Antibody Fv design against an HTH merR-type domain-containing protein

The target is an HTH merR-type domain-containing protein from Actinomycetes: MDANYFDLSDDTPVYVISVAAQLSGLHPQTLRQYDRLGLVCPGRTAGRGRLYSTRDIIQLREVQRLSQEEGINLAGIKRILELENEALRLREEVHRLRAEMQMVRALIRYELPPGA

The starting Fv, numbered sequentially along each chain: VH: EVQLQESGPSLVKPSQTLSLTCSVTGDSSTRGLWSWIRKFPGNKLEYMGYILYNGYTYYHPSLKSRISITRDTSKNQHYLQLSSVTTEDTATYYCANALMEYWGEGTLVTVSA VL: DIVLTQSPATLSVTPGDSVSLSCRASQSVDDSLHWYQQKSHESPRLLIKYASQSLSGIPSRFSGSGSGTDFTLSINSVETEDFGMYFCQQDESLPTTFGGGTKLEIK

The two are predicted to dock like this:
């Protein structure tokens, strides 16, 4: 079974480091390094135990791909991930604002007389 | 709360395939990971492997030629098959959730002629 | 595989005694070490996770310490319900492994 079957929207932290390492094809120490560098930061239980989500595992594979296949250093990868997250947030905000505009436009049409 | 229950034959003959079912009830999440563990006489615990919600499996290297873990998501069940058993496979078999916080009651399987 | 060595194998005590159970890993498991209790005819019960994290529903007399390779489970003032087997388990590396156990028994 290929890890491409992971649910991309699932950010629930459920996997211990050994499982996350197996699923991402990385060593546990690499996962700990990526956490320390701020590249992929899993959730914690009571401030210490690392639990990885499906989303984290997908991101670990992408960091490996950018590093190994595209030759981008870890600092560059960190910046790429930050920009991707910011772009996602902005896209969601645009969708939210468009929904608000549709509601405002409907209210204005309701209150304005026809053919005025 | 997750509840797990193992079921299957308690006696299996050598060379046959041991087959067990784990039934999950309660707050069961299909996004999880489900494990099989066995406890030998003498209190030795052995992790056997897991199955992930998307069907991906991991097997202990010493068992990988003989073990199969599968699932049926519509029944909320997962299954253990261990082929070519010997008396050394006599153990209590458990299923557990991803963090091994919830374990089934365990089922003793004896392998003897 | 990471080997977990528990000592002592058997610990005979009187209720009210305080005890410490040892678990040593063959290589560092950082804080990925957990403790279980198993009484006769019962399933394992998680007592302590990540070396020292307490759990809801577990009596406060159970505590854990250590990191890396040396870990300790402490039971302050053992009660009669505490007798049984105790296992450590690591999940830093697959396959996850268990210690050989410590049997806590009445003297």
């Amino acid at each position: 079974m290929d890890a491409n079957y992971f649910d991309l929207s699932d950010d629930t932290p459920v996997y211990v480091i050994s499982v996350a390492a197996q699923l991402s094809g990385l060593h546990p120490q690499t996962l700990r390094q990526y956490d320390r560098l701020g590249l992929v930061c899993p959730g914690r239980t009571a401030g210490r135990g690392r639990l990885y989500s499906t989303r984290d595992i997908i991101q670990l594979r992408e960091v490996q791909r950018l590093s190994q296949e595209e030759g981008i250093n870890l600092a560059g990868i960190k910046r790429i991930l930050e920009l991707e997250n910011e772009a996602l947030r902005l896209r969601e905000e645009v969708h939210r604002l468009r929904a608000e505009m549709q509601m405002v436009r409907a209210l204005i049409r309701y209150e304005l007389p026809p053919g005025a | 709360e997750v509840q797990l229950q193992e079921s299957g034959p308690s006696l299996v003959k050598p060379s046959q395939t041991l087959s067990l079912t784990c039934s999950v009830t309660g707050d069961s999440s299909t996004r999880g990971l489900w494990s099989w563990i066995r406890k030998f006489p003498g209190n030795k615990l052995e992790y056997m492997g897991y199955i992930l919600y998307n069907g991906y499996t991991y097997y202990h290297p010493s068992l990988k030629s003989r073990i199969s873990i599968t699932r049926d998501t519509s029944k909320n069940q997962h299954y253990l098959q261990l082929s070519s058993v010997t008396t050394e496979d006599t153990a209590t078999y458990y299923c557990a959730n991803a963090l091994m916080e919830y374990w089934g009651e365990g089922t003793l399987v004896t392998v003897s002629a | 595989d990471i080997v977990l060595t528990q000592s002592p194998a058997t610990l005979s005590v009187t209720p009210g005694d305080s005890v410490s159970l040892s678990c040593r890993a063959s290589q560092s498991v950082d804080d990925s070490l957990h403790w279980y209790q198993q009484k006769s005819h019962e399933s394992p019960r998680l007592l302590i996770k990540y070396a020292s994290q307490s759990l809801s529903g577990i009596p406060s007399r159970f505590s854990g310490s250590g990191s890396g390779t040396d870990f300790t489970l402490s039971i302050n003032s053992v009660e009669t319900e505490d007798f049984g087997m105790y296992f450590c388990q690591q999940d830093e590396s697959l396959p996850t492994t268990f210690g050989g156990g410590t049997k806590l028994e009445i003297k």

All structures and binding effects here are computed, and none has been tested experimentally.

Round 1 makes heavy-chain T30S, G32N and A98L. A98 grazes target V14, and the other two have no stable contact. The variant wins on predicted affinity and becomes the current lead. L98 rests against target Y15 and V19, so better coverage of this hydrophobic patch is a likely reason, though the mutation is not tested alone.

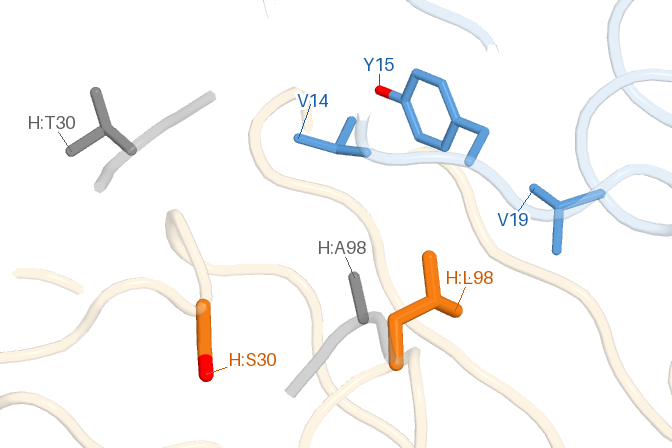
Heavy-chain A98L and T30S, with old side chains in gray, new ones in orange and target V14, Y15 and V19 in blue. Each close-up shows one of several predicted models, with close polar atoms joined by dashes; some don't hold up in repeat predictions, and the text doesn't count them.

Round 2 tries heavy-chain N54D with light-chain D30E and D91S. N54 touches target Y5, D30 forms a salt bridge with target R32, and D91 contacts target V16 while its backbone hydrogen-bonds to target S18. In the model, the changes seem to hurt. The pose shifts and the Y5 contact and salt bridge disappear, while S91 keeps the old contacts. No single cause stands out.

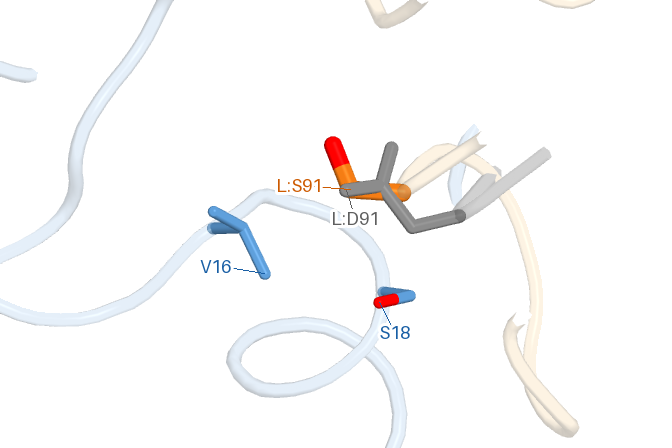
Light-chain D91S with target V16 and S18.

Round 3 pairs the same light-chain D30E and D91S with heavy-chain Y56H, where the tyrosine lies against target L23. The variant is predicted to perform worse than the current lead. H56 and S91 preserve their contacts, but E30 lacks the salt bridge and heavy-chain L99 leaves target L51. One of the repeated mutations may be responsible.

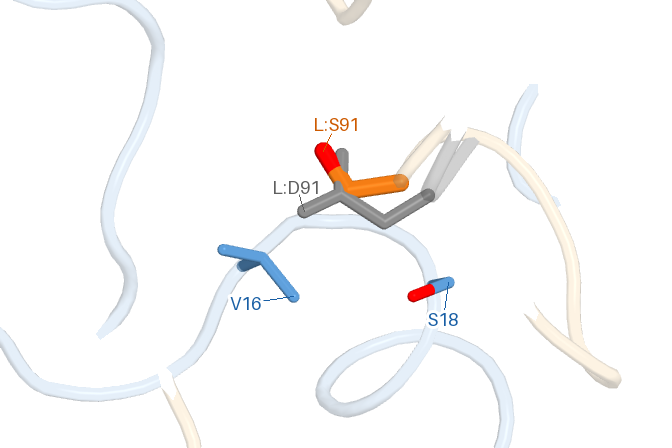
Light-chain D91S beside target V16 and S18.

Round 4 makes heavy-chain R31Q, N54M and L99W. R31 forms a salt bridge with target D10 and touches target T12, N54 meets target Y5, and L99 meets target L51. The mutations render the binder less potent in the prediction. Q31 loses its contacts, M54 only brushes Y5, and W99 moves to target V14. Heavy-chain L33 and L98 both leave target Y15, which suggests that the bulky tryptophan disturbs nearby packing.

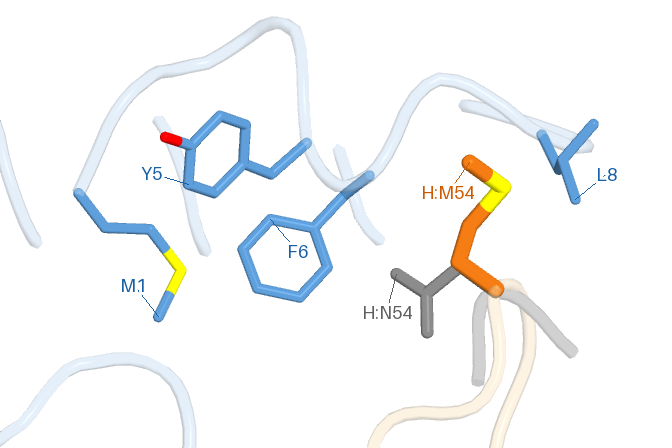
Heavy-chain N54M with target M1, Y5, F6 and L8.

Round 5 combines heavy-chain N54D and L98A with light-chain Q53E. N54 touches target Y5, L98 covers target Y15 and V19, and Q53 hydrogen-bonds to the backbone of target R48. Following these mutations, the Fv is expected to bind far more weakly. The complex cannot be modeled reliably, so the new contacts are unknown. Losing the leucine's hydrophobic bulk would be consistent with round 1.

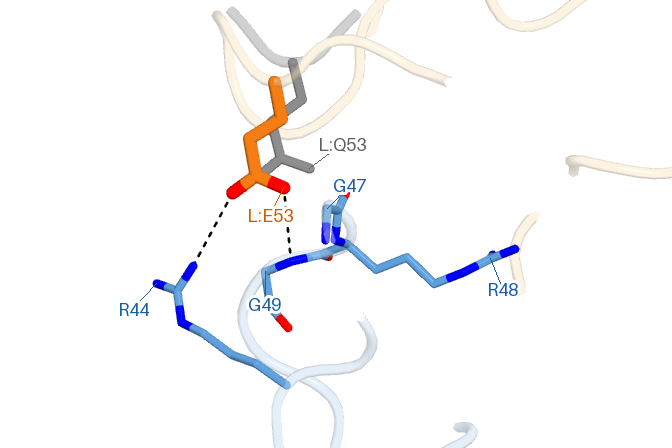
Light-chain Q53E with target R44, G47, R48 and G49.

Round 6 makes heavy-chain S30T and M100F with light-chain D91A. Only D91 has steady contacts, at target V16 and S18. Under these mutations, predicted binding is far worse. No dependable structure emerges to explain this, although light-chain position 91 also changes in rounds 2 and 3.

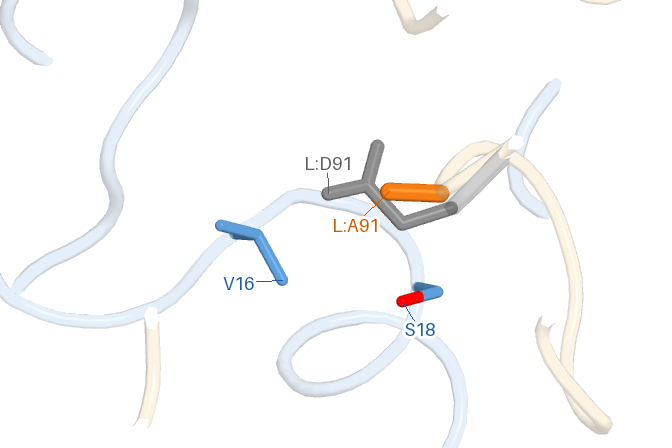
Light-chain D91A with target V16 and S18.

Round 7 tries heavy-chain N54W with light-chain D30Q and Q53Y, replacing partners of target Y5, R32 and R48, respectively. Against the current lead, the variant loses on computed affinity. W54 spreads over target Y5, F6, Y15 and L23, but neutral Q30 cannot form a salt bridge, and Y53 trades a hydrogen bond for contact with target G47. The added aromatic surface apparently does not repay the polar losses.

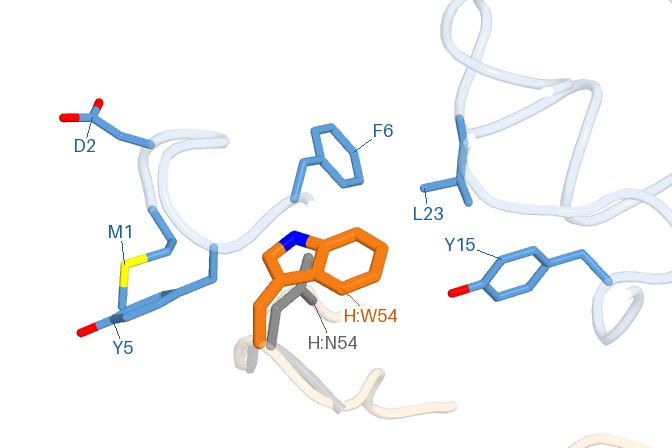
Heavy-chain N54W with target Y5, F6, Y15 and L23.

Round 8 makes heavy-chain Y56T with light-chain D30E and Q53E. The old residues contact target L23, R32 and R48, respectively. The changes seem to help predicted binding, and the variant becomes the current lead. T56 only skims target N4 and L23. E30 stays against R32, exchanging its salt bridge for a hydrogen bond to target Q29, and E53 hydrogen-bonds to target T45 and the G47 backbone. A negative charge plausibly suits this arginine-rich stretch, though the three mutations share the credit.

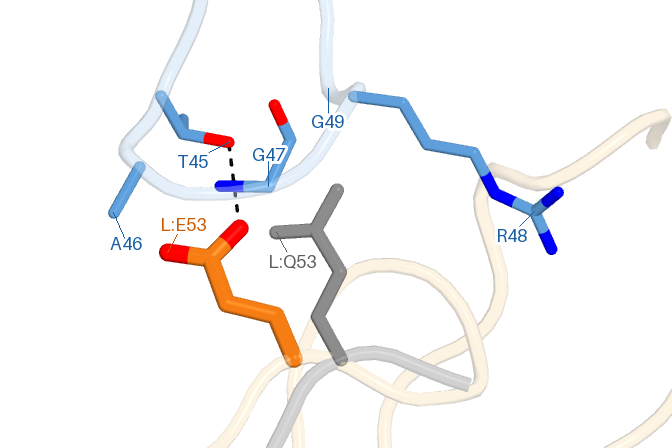
Light-chain Q53E with target T45 through G49.

Round 9 tries heavy-chain Y53V with light-chain E30W and E53T. The tyrosine touches target F6, and the glutamates hold the hydrogen bonds just described. The variant performs worse than the current lead in the model. W30 lies against target Q29 and R32 without a hydrogen bond, and both new residues at position 53 make only glancing contact. Losing the glutamates' charge and bonding probably contributes.

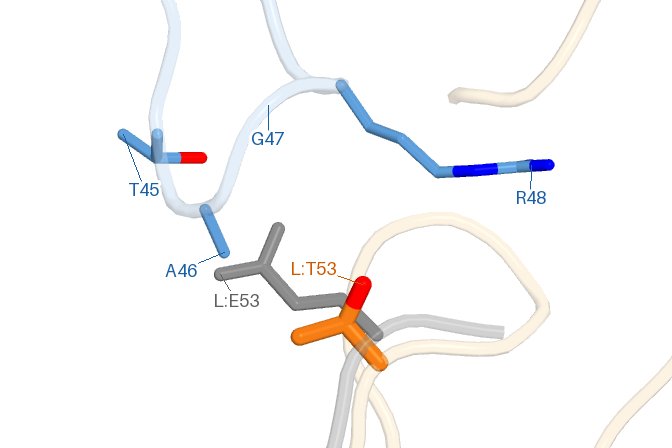
Light-chain E53T with target T45 through R48.

Round 10 makes heavy-chain R31S and Y50F with light-chain D31F. R31 now grazes target T12, Y50 sits against target V19, and D31 forms a salt bridge with target R32. The mutations are predicted to render the binder far less potent. S31 has no stable contact, F50 keeps V19, and F31 turns to target R48. Light-chain S32 and Y50 also lose hydrogen bonds. A weakened polar network around target R32 is one likely cause.

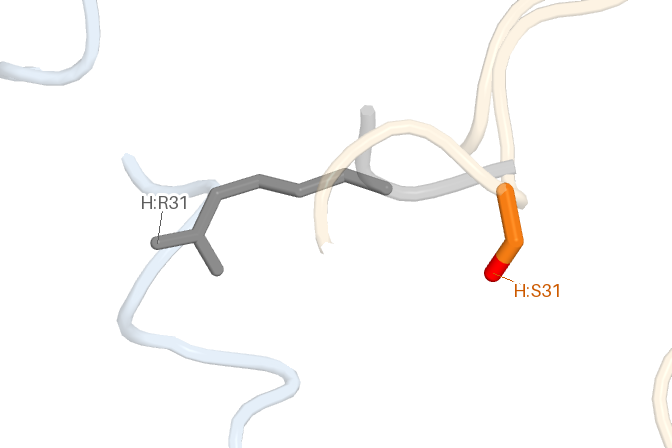
Heavy-chain R31S, with the old binder laid onto the new pose and no target residue near enough to draw.

Round 11 combines heavy-chain Y53W with light-chain D31Q and Y50W. Y53 touches target F6, D31 pairs with target R32, and Y50 contacts target T45 and G49 while hydrogen-bonding to the R50 backbone. Following these mutations, the modeled Fv binds more weakly. W53 reaches target L8 and Y15, Q31 has no steady partner, and W50 meets target V16 and G49 without the hydrogen bond. The lost charge and hydroxyl may outweigh the new contacts.

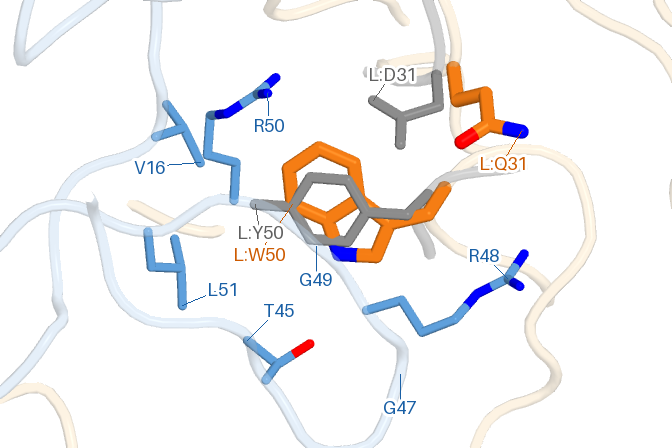
Light-chain Y50W and D31Q with target V16, T45 and G47 through L51.

Round 12 makes light-chain E30D, Y50T and S52G. E30 contacts target Q29 and R32, Y50 spans target T45, G49 and R50, and S52 has no stable contact. Under these mutations, computed binding is worse. D30 regains its salt bridge, but T50 keeps only G49, and light-chain E53 loses its bond to T45. Threonine is probably too short to stand in for tyrosine.

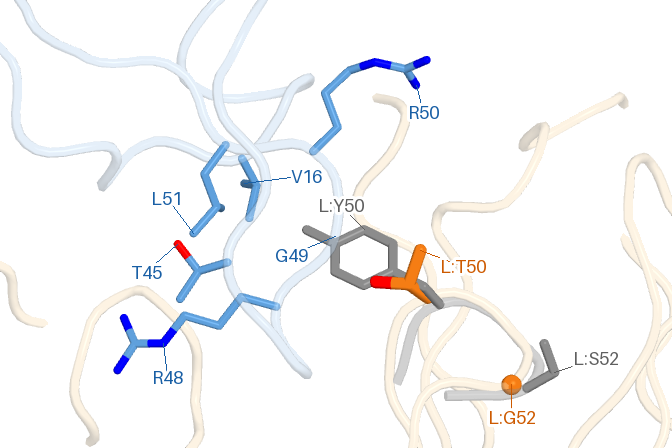
Light-chain Y50T and S52G with target V16, T45 and R48 through L51.

Round 13 tries heavy-chain N32G and N54D with light-chain S32N. Heavy-chain N32 has no steady partner, while N54 hydrogen-bonds to the backbone of target Y5 and S32 to target R32. The variant ties on predicted affinity, so the current lead stays. D54 releases Y5, light-chain N32 only brushes target I17 and R32, and light-chain D31 loses its salt bridge. The contacts do not explain why these losses are tolerated.

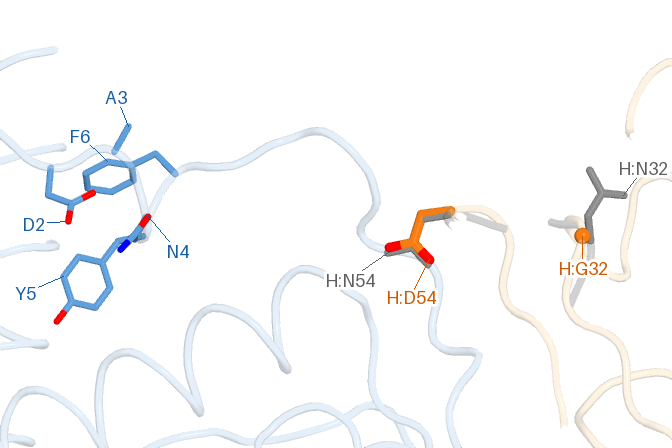
Heavy-chain N54D and N32G with target D2 through F6.

Round 14 repeats heavy-chain N54D and light-chain S32N, this time with light-chain S93Y, where the serine grazes target S18. In the model, the changes seem to help, and the variant becomes the current lead. D54 again releases target Y5, but light-chain N32 hydrogen-bonds to target R32 and Y93 settles against target P28. Aromatic rings pack well with proline, which may explain the gain. Keeping heavy-chain N32, unlike in round 13, could also matter.

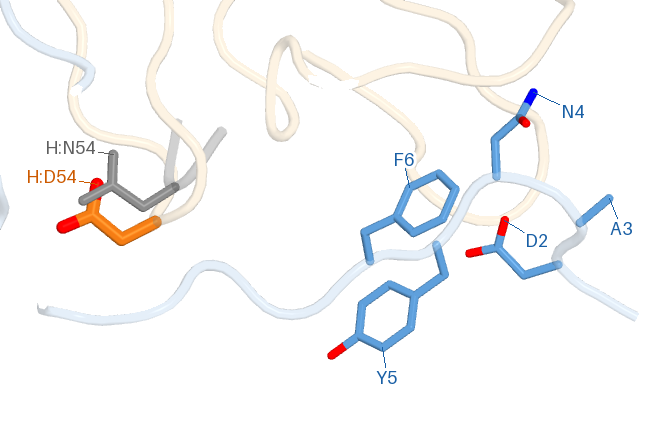
Heavy-chain N54D with target D2 through F6.

Round 15 makes heavy-chain G26A, S28E and L33M. G26 has no stable contact, S28 skims target F6, and L33 covers target V14 and Y15. The variant is predicted to perform worse than the current lead. M33 keeps both contacts, A26 and E28 engage nothing, and heavy-chain L99 leaves target L51. These small differences offer no clear explanation.

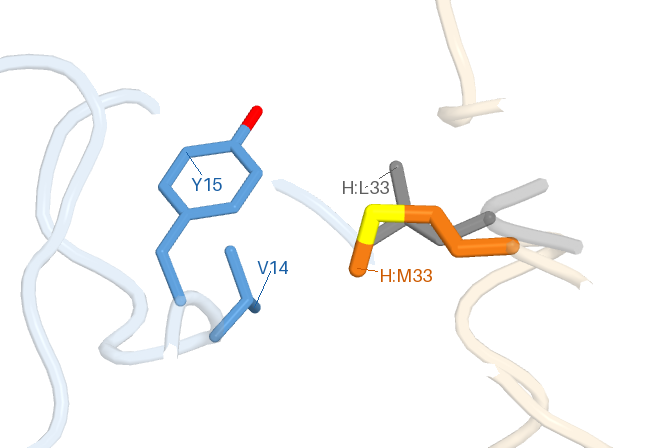
Heavy-chain L33M with target V14 and Y15.

Round 16 combines heavy-chain Y50N with light-chain N32S and D91N. Y50 touches target V19, N32 bonds to target R32, and D91 holds target V16 and S18. The mutations render the modeled binder less potent. S32 keeps the R32 bond, but N50 loses V19 and N91 loses the backbone-to-backbone bond with S18. Either loss could contribute.

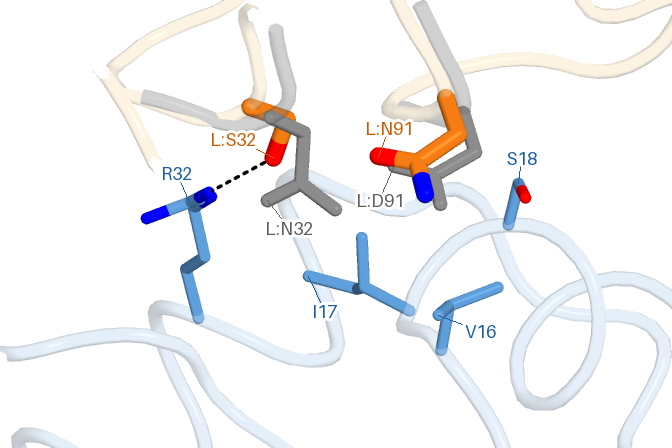
Light-chain D91N and N32S with target V16, I17, S18 and R32.

The best design is the round 14 variant, predicted to bind far better than the start and modeled with a confident interface. It carries heavy-chain T30S, G32N, N54D, Y56T and A98L, and light-chain D30E, S32N, Q53E and S93Y.

Its sequence: VH: EVQLQESGPSLVKPSQTLSLTCSVTGDSSSRNLWSWIRKFPGNKLEYMGYILYDGTTYYHPSLKSRISITRDTSKNQHYLQLSSVTTEDTATYYCANLLMEYWGEGTLVTVSA VL: DIVLTQSPATLSVTPGDSVSLSCRASQSVEDNLHWYQQKSHESPRLLIKYASESLSGIPSRFSGSGSGTDFTLSINSVETEDFGMYFCQQDEYLPTTFGGGTKLEIK

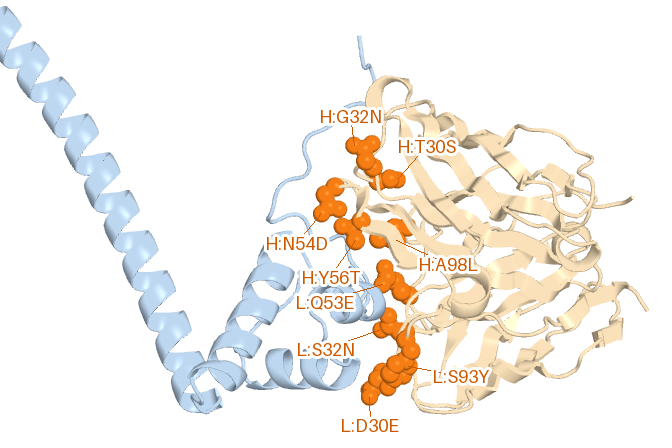
The final complex, with the target in pale blue, the binder in pale orange and side chains that differ from the start as orange spheres.

The predictions favor a binder that covers the target's V14, Y15, V16, V19, L23 and L51 with hydrophobic side chains, here heavy-chain L33, Y50, L52, L98 and L99. Around target Q29 and R32 they favor acidic and hydrogen-bonding residues, as in light-chain E30, D31, N32 and E92, with aromatic Y93 against target P28. Target T45 through R50 suits light-chain Y50 and E53, and target V16 and S18 suit light-chain D91.

Because the mutations come in groups, advice on single positions is inferred. The predictions disfavor replacing light-chain D31, Y50 or D91, shrinking heavy-chain L98, enlarging heavy-chain L99, and trading polar contacts at light-chain positions 30 and 53 for aromatic bulk.